# Side-chain replacements in a nanobody against the BP74 N-terminal domain-containing protein

An aspartate on a loop of the BP74 N-terminal domain-containing protein lay amid a surface of aromatic rings, small alanines and other acidic residues. This site was the target of a 125-residue nanobody. Every structure and binding outcome described here came from computation, with no experimental measurement.

Target sequence: MEEAYFEVIDAWEDTLIIKLIDPIRIQEARDILAGRETEKTHVMGTVVKQPADYNPGWSYHLSPFSIQFFATAIEVCDGAFRDVEKYLEEVCGAFLPNCVFCPWASRLTKEVYIGDVPSDRII

Starting nanobody: EVQLVESGGGLVEAGGSLRLSCVASGLTSSKLDMAWFRQVPGQEREFVSHIRWFGGSTYYADSVKGRFTISRDNAKNAMYLQMNELKPDDTAVYYCAAVEGYPSYIREPEAYDFWGQGTQVTVSS

The two are predicted to dock like this:
């Protein structure tokens, strides 16, 4: 029924677009952006090793069904967006062995709309 | 270039405590992840502890959890390792290590670009 898209930034200031399809998660994301939620603000999800149209700068995306917000750093799934790209063949194996990615330095920055995603910034 | 200087090593009886310090200089950025490693002659360097610059998350080798505490003081560009309940097996040269950025593999020595000269810790029985 509902879908919404959000920009996420990491410690390297790289950006990733996530898609949310659960109204509960969409409201949680809006609460984070509004400052109403201040603890469970970090993004986690399952890596899909295929690009998504809304996220053309990366060879992967986070499964919209898997996205949650969390508070406490978890070493085994922590990392950077660029490292998932760099080591993509190792993801779900030696890197991120359960396909779960939980970049603790991740922060939501804004809600975006389809057609506003800057595809010309793919490099 | 970033330079790291360790201090605080020495001889201590089993069950005792020591506090190691690492002072960084030559910083071009405050975005340094820092770690402690240790090495016994004839063995590879062993991960001890790591502290993130972003958010201050801390990680420990299983062998030191609950006994060692890593901390940092950004105003002094310093990192510390409080070592309690020391055992003879903790005897090693302890190295301070650092890297700019946010490494995904924090337990591997190859993740770190800058290293101190080491400080000897000897735990007598």
């Amino acid at each position: 029924m509902e879908e919404a898209y959000f920009e996420v930034i990491d410690a390297w200031e790289d950006t990733l677009i996530i898609k949310l399809i659960d109204p509960i998660r969409i409201q949680e994301a809006r609460d984070i952006l509004a400052g109403r939620e201040t603890e469970k603000t970090h993004v986690m999800g399952t890596v899909v090793k295929q690009p998504a149209d809304y996220n053309p700068g990366w060879s992967y995306h986070l499964s919209p069904f898997s996205i949650q917000f969390f508070a406490t750093a978890i070493e085994v799934c922590d990392g950077a967006f660029r490292d998932v790209e760099k080591y993509l063949e190792e993801v779900c194996g030696a890197f991120l062995p359960n396909c779960v990615f939980c970049p603790w330095a991740s922060r939501l920055t804004k809600e975006v709309y389809i057609g506003d995603v800057p595809s010309d910034r793919i490099i | 270039e970033v330079q790291l200087v360790e201090s605080g090593g020495g001889l201590v009886e089993a069950g005792g405590s020591l506090r190691l310090s690492c002072v960084a200089s030559g910083l071009t950025s405050s975005k340094l992840d820092m770690a402690w490693f240790r090495q016994v002659p004839g063995q590879e360097r062993e991960f001890v502890s790591h502290i993130r610059w972003f958010g201050g998350s801390t990680y420990y080798a299983d062998s030191v959890k609950g006994r060692f505490t890593i901390s940092r003081d950004n105003a002094k560009n310093a990192m510390y390792l409080q070592m309690n309940e020391l055992k003879p097996d903790d005897t090693a040269v302890y190295y301070c290590a650092a890297v700019e950025g946010y490494p995904s593999y924090i337990r591997e020595p190859e993740a770190y670009d800058f290293w101190g000269q080491g400080t000897q810790v000897t735990v007598s029985s």

Residues are numbered sequentially along each chain, without an antibody numbering scheme. The nanobody met the target mainly through its second and third binding loops, CDR2 and CDR3. Each variant was made from, and compared with, the best design so far, called the reference.

## Tyr102→Phe

Replacing Tyr102 of CDR3 with phenylalanine gave a far poorer predicted binder. The tyrosine had rested against target Ala11, Asp78, Gly79 and Ala105 and hydrogen-bonded to Asp78. Phenylalanine lacks only the hydroxyl, yet the variant could not be placed reliably, which suggested that the acid needed this polar partner.

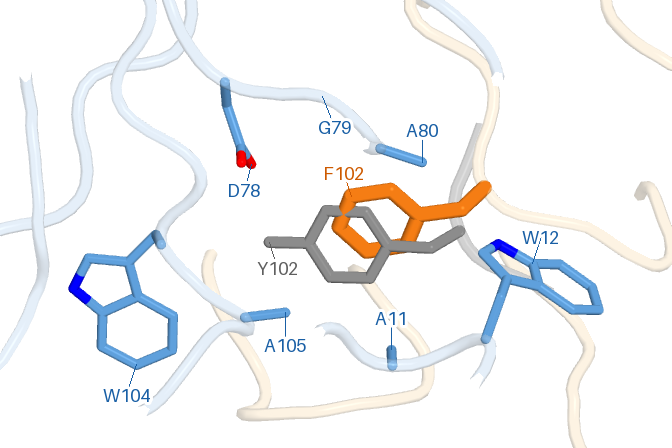
Tyr102→Phe near target Ala11, Asp78 and Gly79, with the old side chain gray, the new one orange and target residues blue. Dashes in these pictures mark polar contacts in a single prediction; the text counts only contacts that most of the models share.

## Glu100→Arg and Gly101→Ile

Together, Glu100→Arg and Gly101→Ile in CDR3 came out far behind in the prediction. Both original residues had only grazed target Trp12, and the variant had no dependable binding position. Charge reversal or the loss of a flexible glycine could have been responsible.

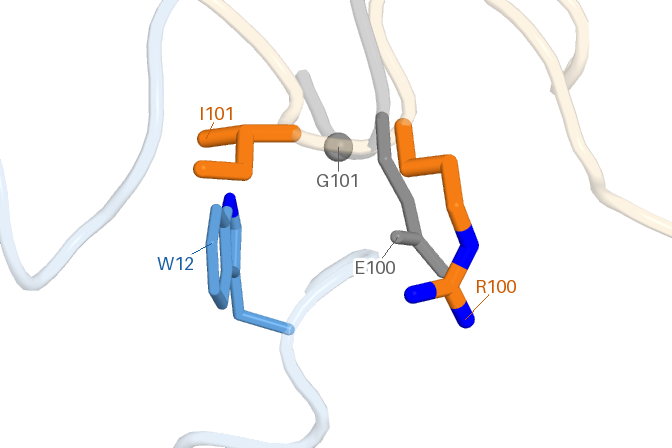
Glu100→Arg and Gly101→Ile beside target Trp12.

## Ser57→Gln

Ser57→Gln in CDR2 left predicted binding about the same. Serine had scarcely reached target Ala73 and Trp104, whereas glutamine lay against both. The cost of confining a flexible, polar side chain may have offset the added contact. The starting design remained the reference.

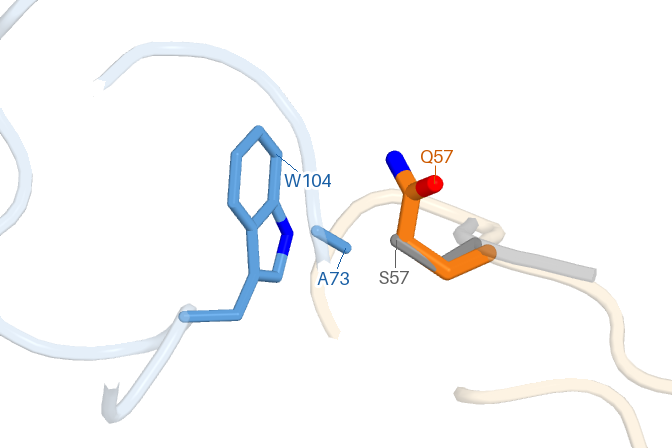
Ser57→Gln beside target Ala73 and Trp104.

## Tyr59→Leu

With Tyr59→Leu in CDR2, predicted binding was much weaker. The tyrosine had lain against target Glu75, and no trustworthy arrangement emerged without it. Leucine, shorter and wholly nonpolar, was probably a poor match for this acidic surface.

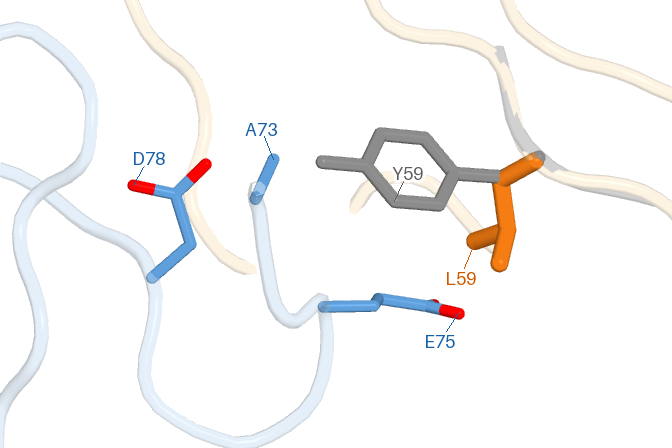
Tyr59→Leu, laid onto the earlier design's pose, near target Ala73, Glu75 and Asp78.

## Ser104→Gln

Ser104→Gln in CDR3 was computed to be strongly unfavorable. Serine had hydrogen-bonded to Asp83 on a target helix while fitting against that residue and Phe95. Glutamine can also donate hydrogen bonds, but the complex became uncertain, suggesting too little room for the longer side chain.

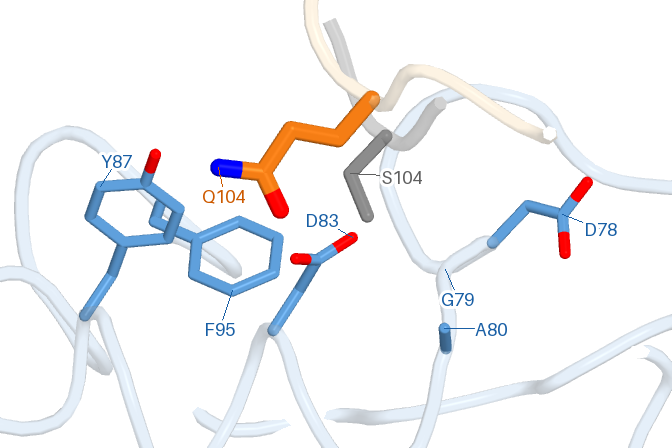
Ser104→Gln among target Ala80, Asp83, Tyr87 and Phe95.

## Ser57→Val

Ser57→Val produced a far better predicted binder and became the reference. Valine settled against target Ala73 and Trp104, which serine had only brushed. Nearby, nanobody Tyr59 gained contact with target Ala73 and a hydrogen bond to Asp78.

Glutamine had reached the same two residues without benefit, so contact alone did not explain the gain. A compact, nonpolar side chain probably suited the methyl group and indole ring better, and may have helped seat Tyr59.

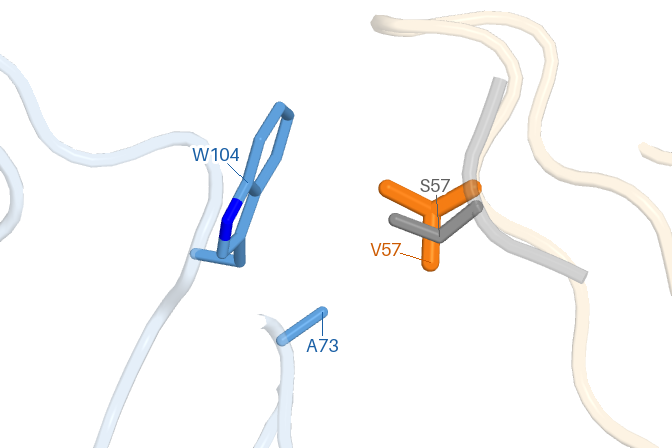
Ser57→Val beside target Ala73 and Trp104.

## Pro103→Tyr

Pro103→Tyr in CDR3 fell far behind in the prediction. Both residues made only marginal contact with target Asp83, but the neighboring nanobody Ser104 lost its fit against Asp83 and its hydrogen bond to the backbone of target Ala80. Proline restricts backbone rotation and had probably held the serine in position.

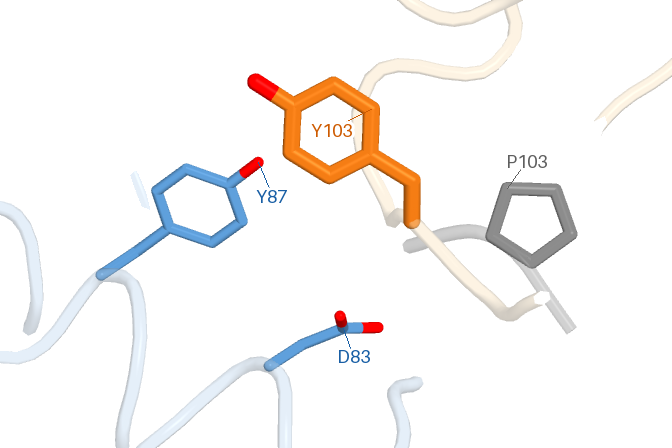
Pro103→Tyr near target Asp83 and Tyr87.

## Tyr102→Val and Tyr105→Lys

The CDR3 pair Tyr102→Val and Tyr105→Lys made predicted binding much weaker. Valine removed the ring and hydroxyl beside target Asp78. Lysine removed a ring that, in the reference, lay against target Tyr87 and Phe95 and offered a hydrogen bond to Glu90. The variant found no reliable placement, and the loss could not be divided between the replacements.

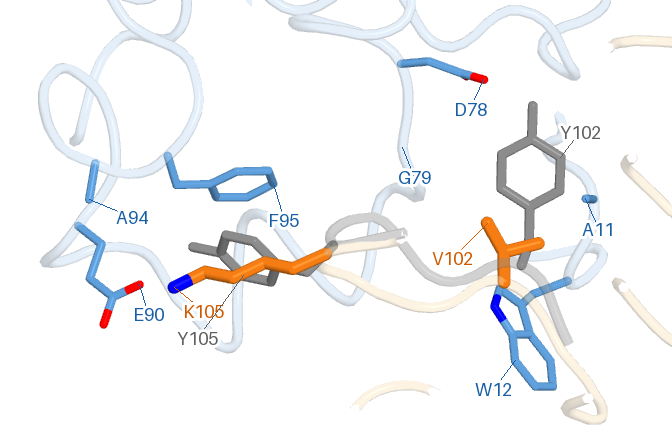
Tyr102→Val and Tyr105→Lys, laid onto the earlier design's pose, near target Asp78, Glu90 and Phe95.

## Gly101→His

Gly101→His in CDR3 was a poorer predicted binder. Histidine made fuller contact with target Trp12 than glycine had, so the contacts did not explain the decline. The loop may have needed a backbone shape that glycine adopts more easily.

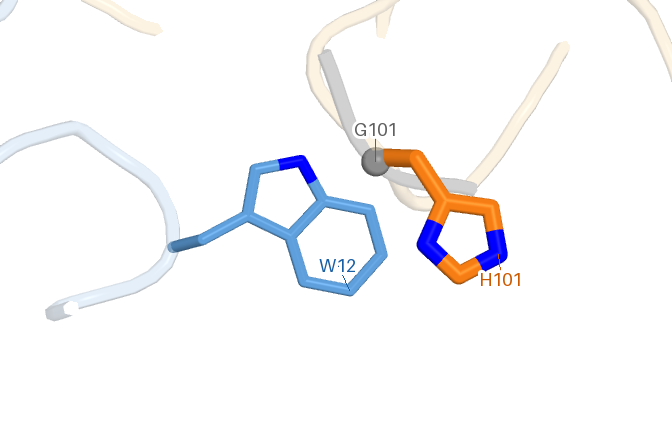
Gly101→His beside target Trp12.

## Val57→Phe and Ser104→Arg

Combining Val57→Phe with Ser104→Arg was computed to be highly unfavorable. Valine's fit against target Ala73 and Trp104 and serine's hydrogen bonds to target Ala80 and Asp83 gave way to an uncertain complex. Arginine might have crowded its site, as glutamine seemed to, but phenylalanine could also have contributed.

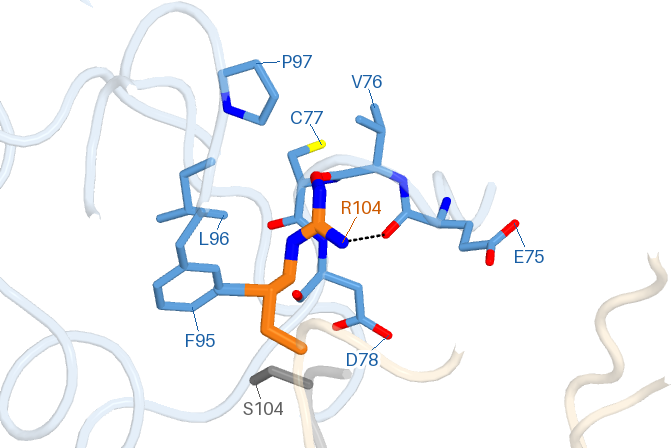
Ser104→Arg near target Glu75, Asp78 and Phe95.

## Tyr105→Phe

Tyr105→Phe in CDR3 came out ahead in the prediction and was carried forward. The ring stayed against target Tyr87 and Phe95, while the hydrogen bond to Glu90 disappeared, as did contact between nanobody Trp53 and target Ala11. These losses did not explain the gain. Possibly the hydroxyl's bond had not repaid the cost of shedding water beside the aromatic patch.

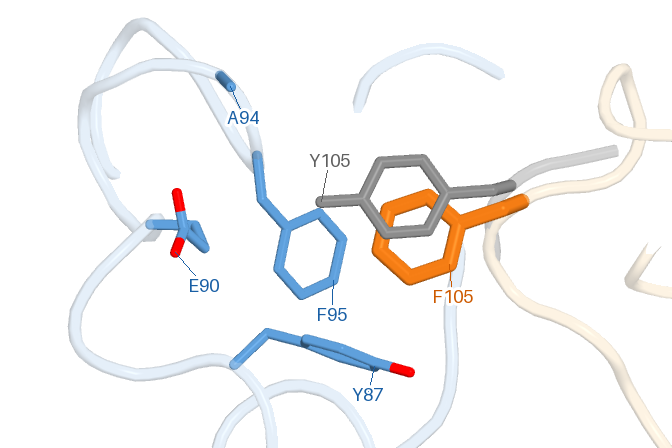
Tyr105→Phe among target Tyr87, Glu90 and Phe95.

## Gly55→Gln and Glu110→Ser

With Gly55→Gln in CDR2 and Glu110→Ser in CDR3, predicted binding was stronger, and both entered the reference. Glutamine hydrogen-bonded to target Trp104, which glycine had hardly reached, and nanobody Tyr59 gained close contact with target Asp78. Neither residue at nanobody position 110 touched the target consistently, although removing a negative charge might have helped against an acidic partner. Neither replacement could be credited alone.

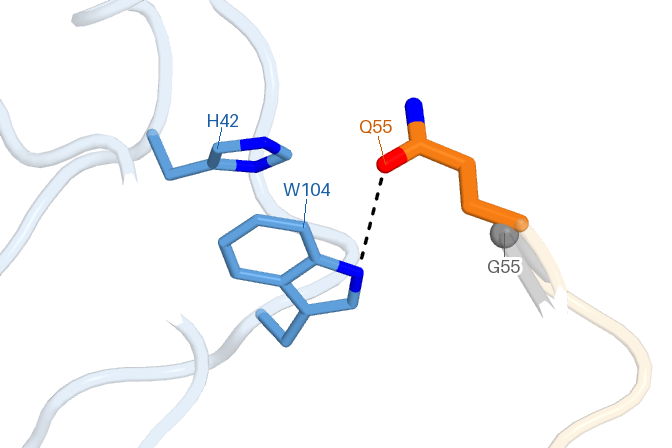
Gly55→Gln near target His42 and Trp104.

## Tyr59→Ser

Tyr59→Ser yielded a much poorer predicted binder. The tyrosine had by now spread across target Ala73, Ile74, Glu75 and Asp78, hydrogen-bonding to the last, and the serine variant could not be positioned with confidence. Neither leucine's bulk nor serine's hydroxyl had sufficed, suggesting a need for tyrosine's broad ring and long reach.

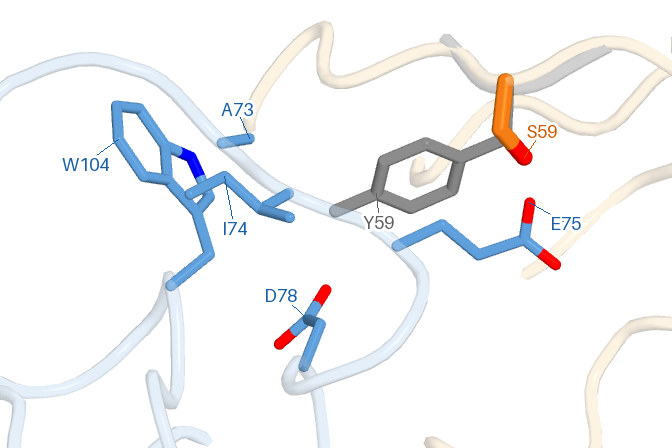
Tyr59→Ser, laid onto the earlier design's pose, near target Ala73, Ile74, Glu75 and Asp78.

## Phe105→Tyr

Phe105→Tyr was computed to be unfavorable. It restored the hydrogen bond to target Glu90 and kept the contacts with Tyr87 and Phe95. The prediction thus preferred phenylalanine in both directions of the exchange, showing that an extra hydrogen bond need not be an advantage.

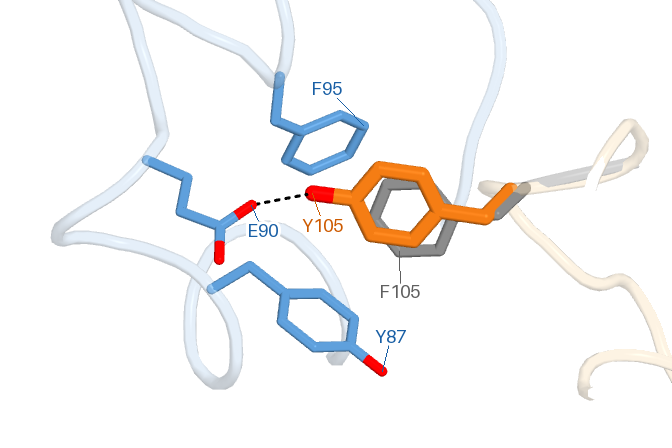
Phe105→Tyr among target Tyr87, Glu90 and Phe95.

## Gln55→Gly and Val57→Ser

The joint replacement Gln55→Gly and Val57→Ser came out behind in the prediction. Position 55 lost its hydrogen bond to target Trp104, position 57 only skimmed Ala73 and Trp104, and nanobody Tyr59 lost its close fit against target Ala73, Ile74 and Asp78. This agreed with the idea that these CDR2 residues supported the tyrosine, without separating their contributions.

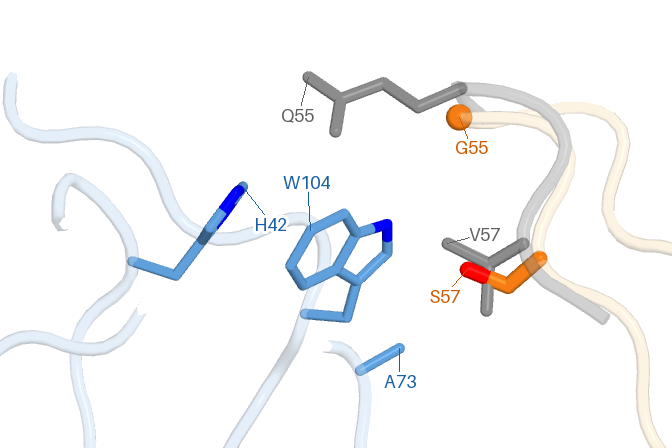
Gln55→Gly and Val57→Ser near target His42, Ala73 and Trp104.

## The final design

The best design carried Gly55→Gln, Ser57→Val, Tyr105→Phe and Glu110→Ser. It was a far better predicted binder than the start, and its interface was modelled with confidence.

Final nanobody: EVQLVESGGGLVEAGGSLRLSCVASGLTSSKLDMAWFRQVPGQEREFVSHIRWFQGVTYYADSVKGRFTISRDNAKNAMYLQMNELKPDDTAVYYCAAVEGYPSFIREPSAYDFWGQGTQVTVSS

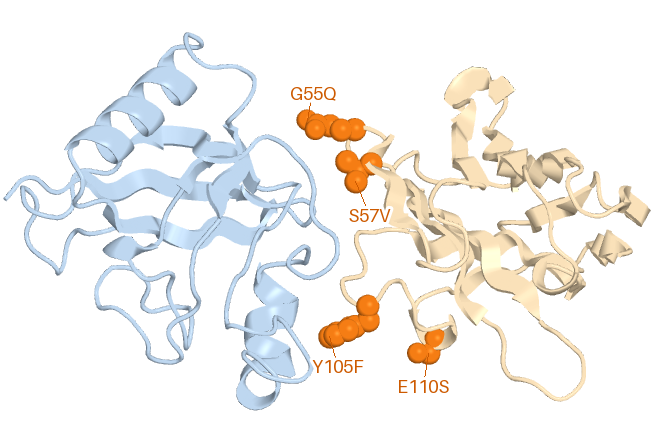
The final complex, with the target pale blue, the nanobody pale orange and the side chains that differ from the start as orange spheres.

## What the target wants from a binder

The predictions favored tyrosines at nanobody positions 59 and 102, each laying its ring on the target and hydrogen-bonding to Asp78. They favored a small serine at 104 against target Ala80 and Asp83, with Pro103 and Gly101 probably shaping the loop. Nonpolar side chains did best at two places: valine at 57 against target Ala73 and Trp104, and phenylalanine at 105 against target Tyr87 and Phe95. Nanobody Gln55 and Ser110 were favored as a pair.

Nanobody Lys31, Arg52 and Arg107 formed salt bridges with target Glu13, Asp78 and Glu75, respectively. Nanobody Trp53 lay against target Ala11, Phe54 against Trp104, Ala105 and Arg107, and Ile106 against Glu75. None of these nanobody positions was varied, so their preferences remained untested.

The predictions argued against replacing either of the two tyrosines, enlarging nanobody positions 101, 103 or 104, or adding a hydroxyl to the ring at 105. New contacts were not enough in themselves, and the favored side chains appeared to suit both the target surface and their neighbors in the loop.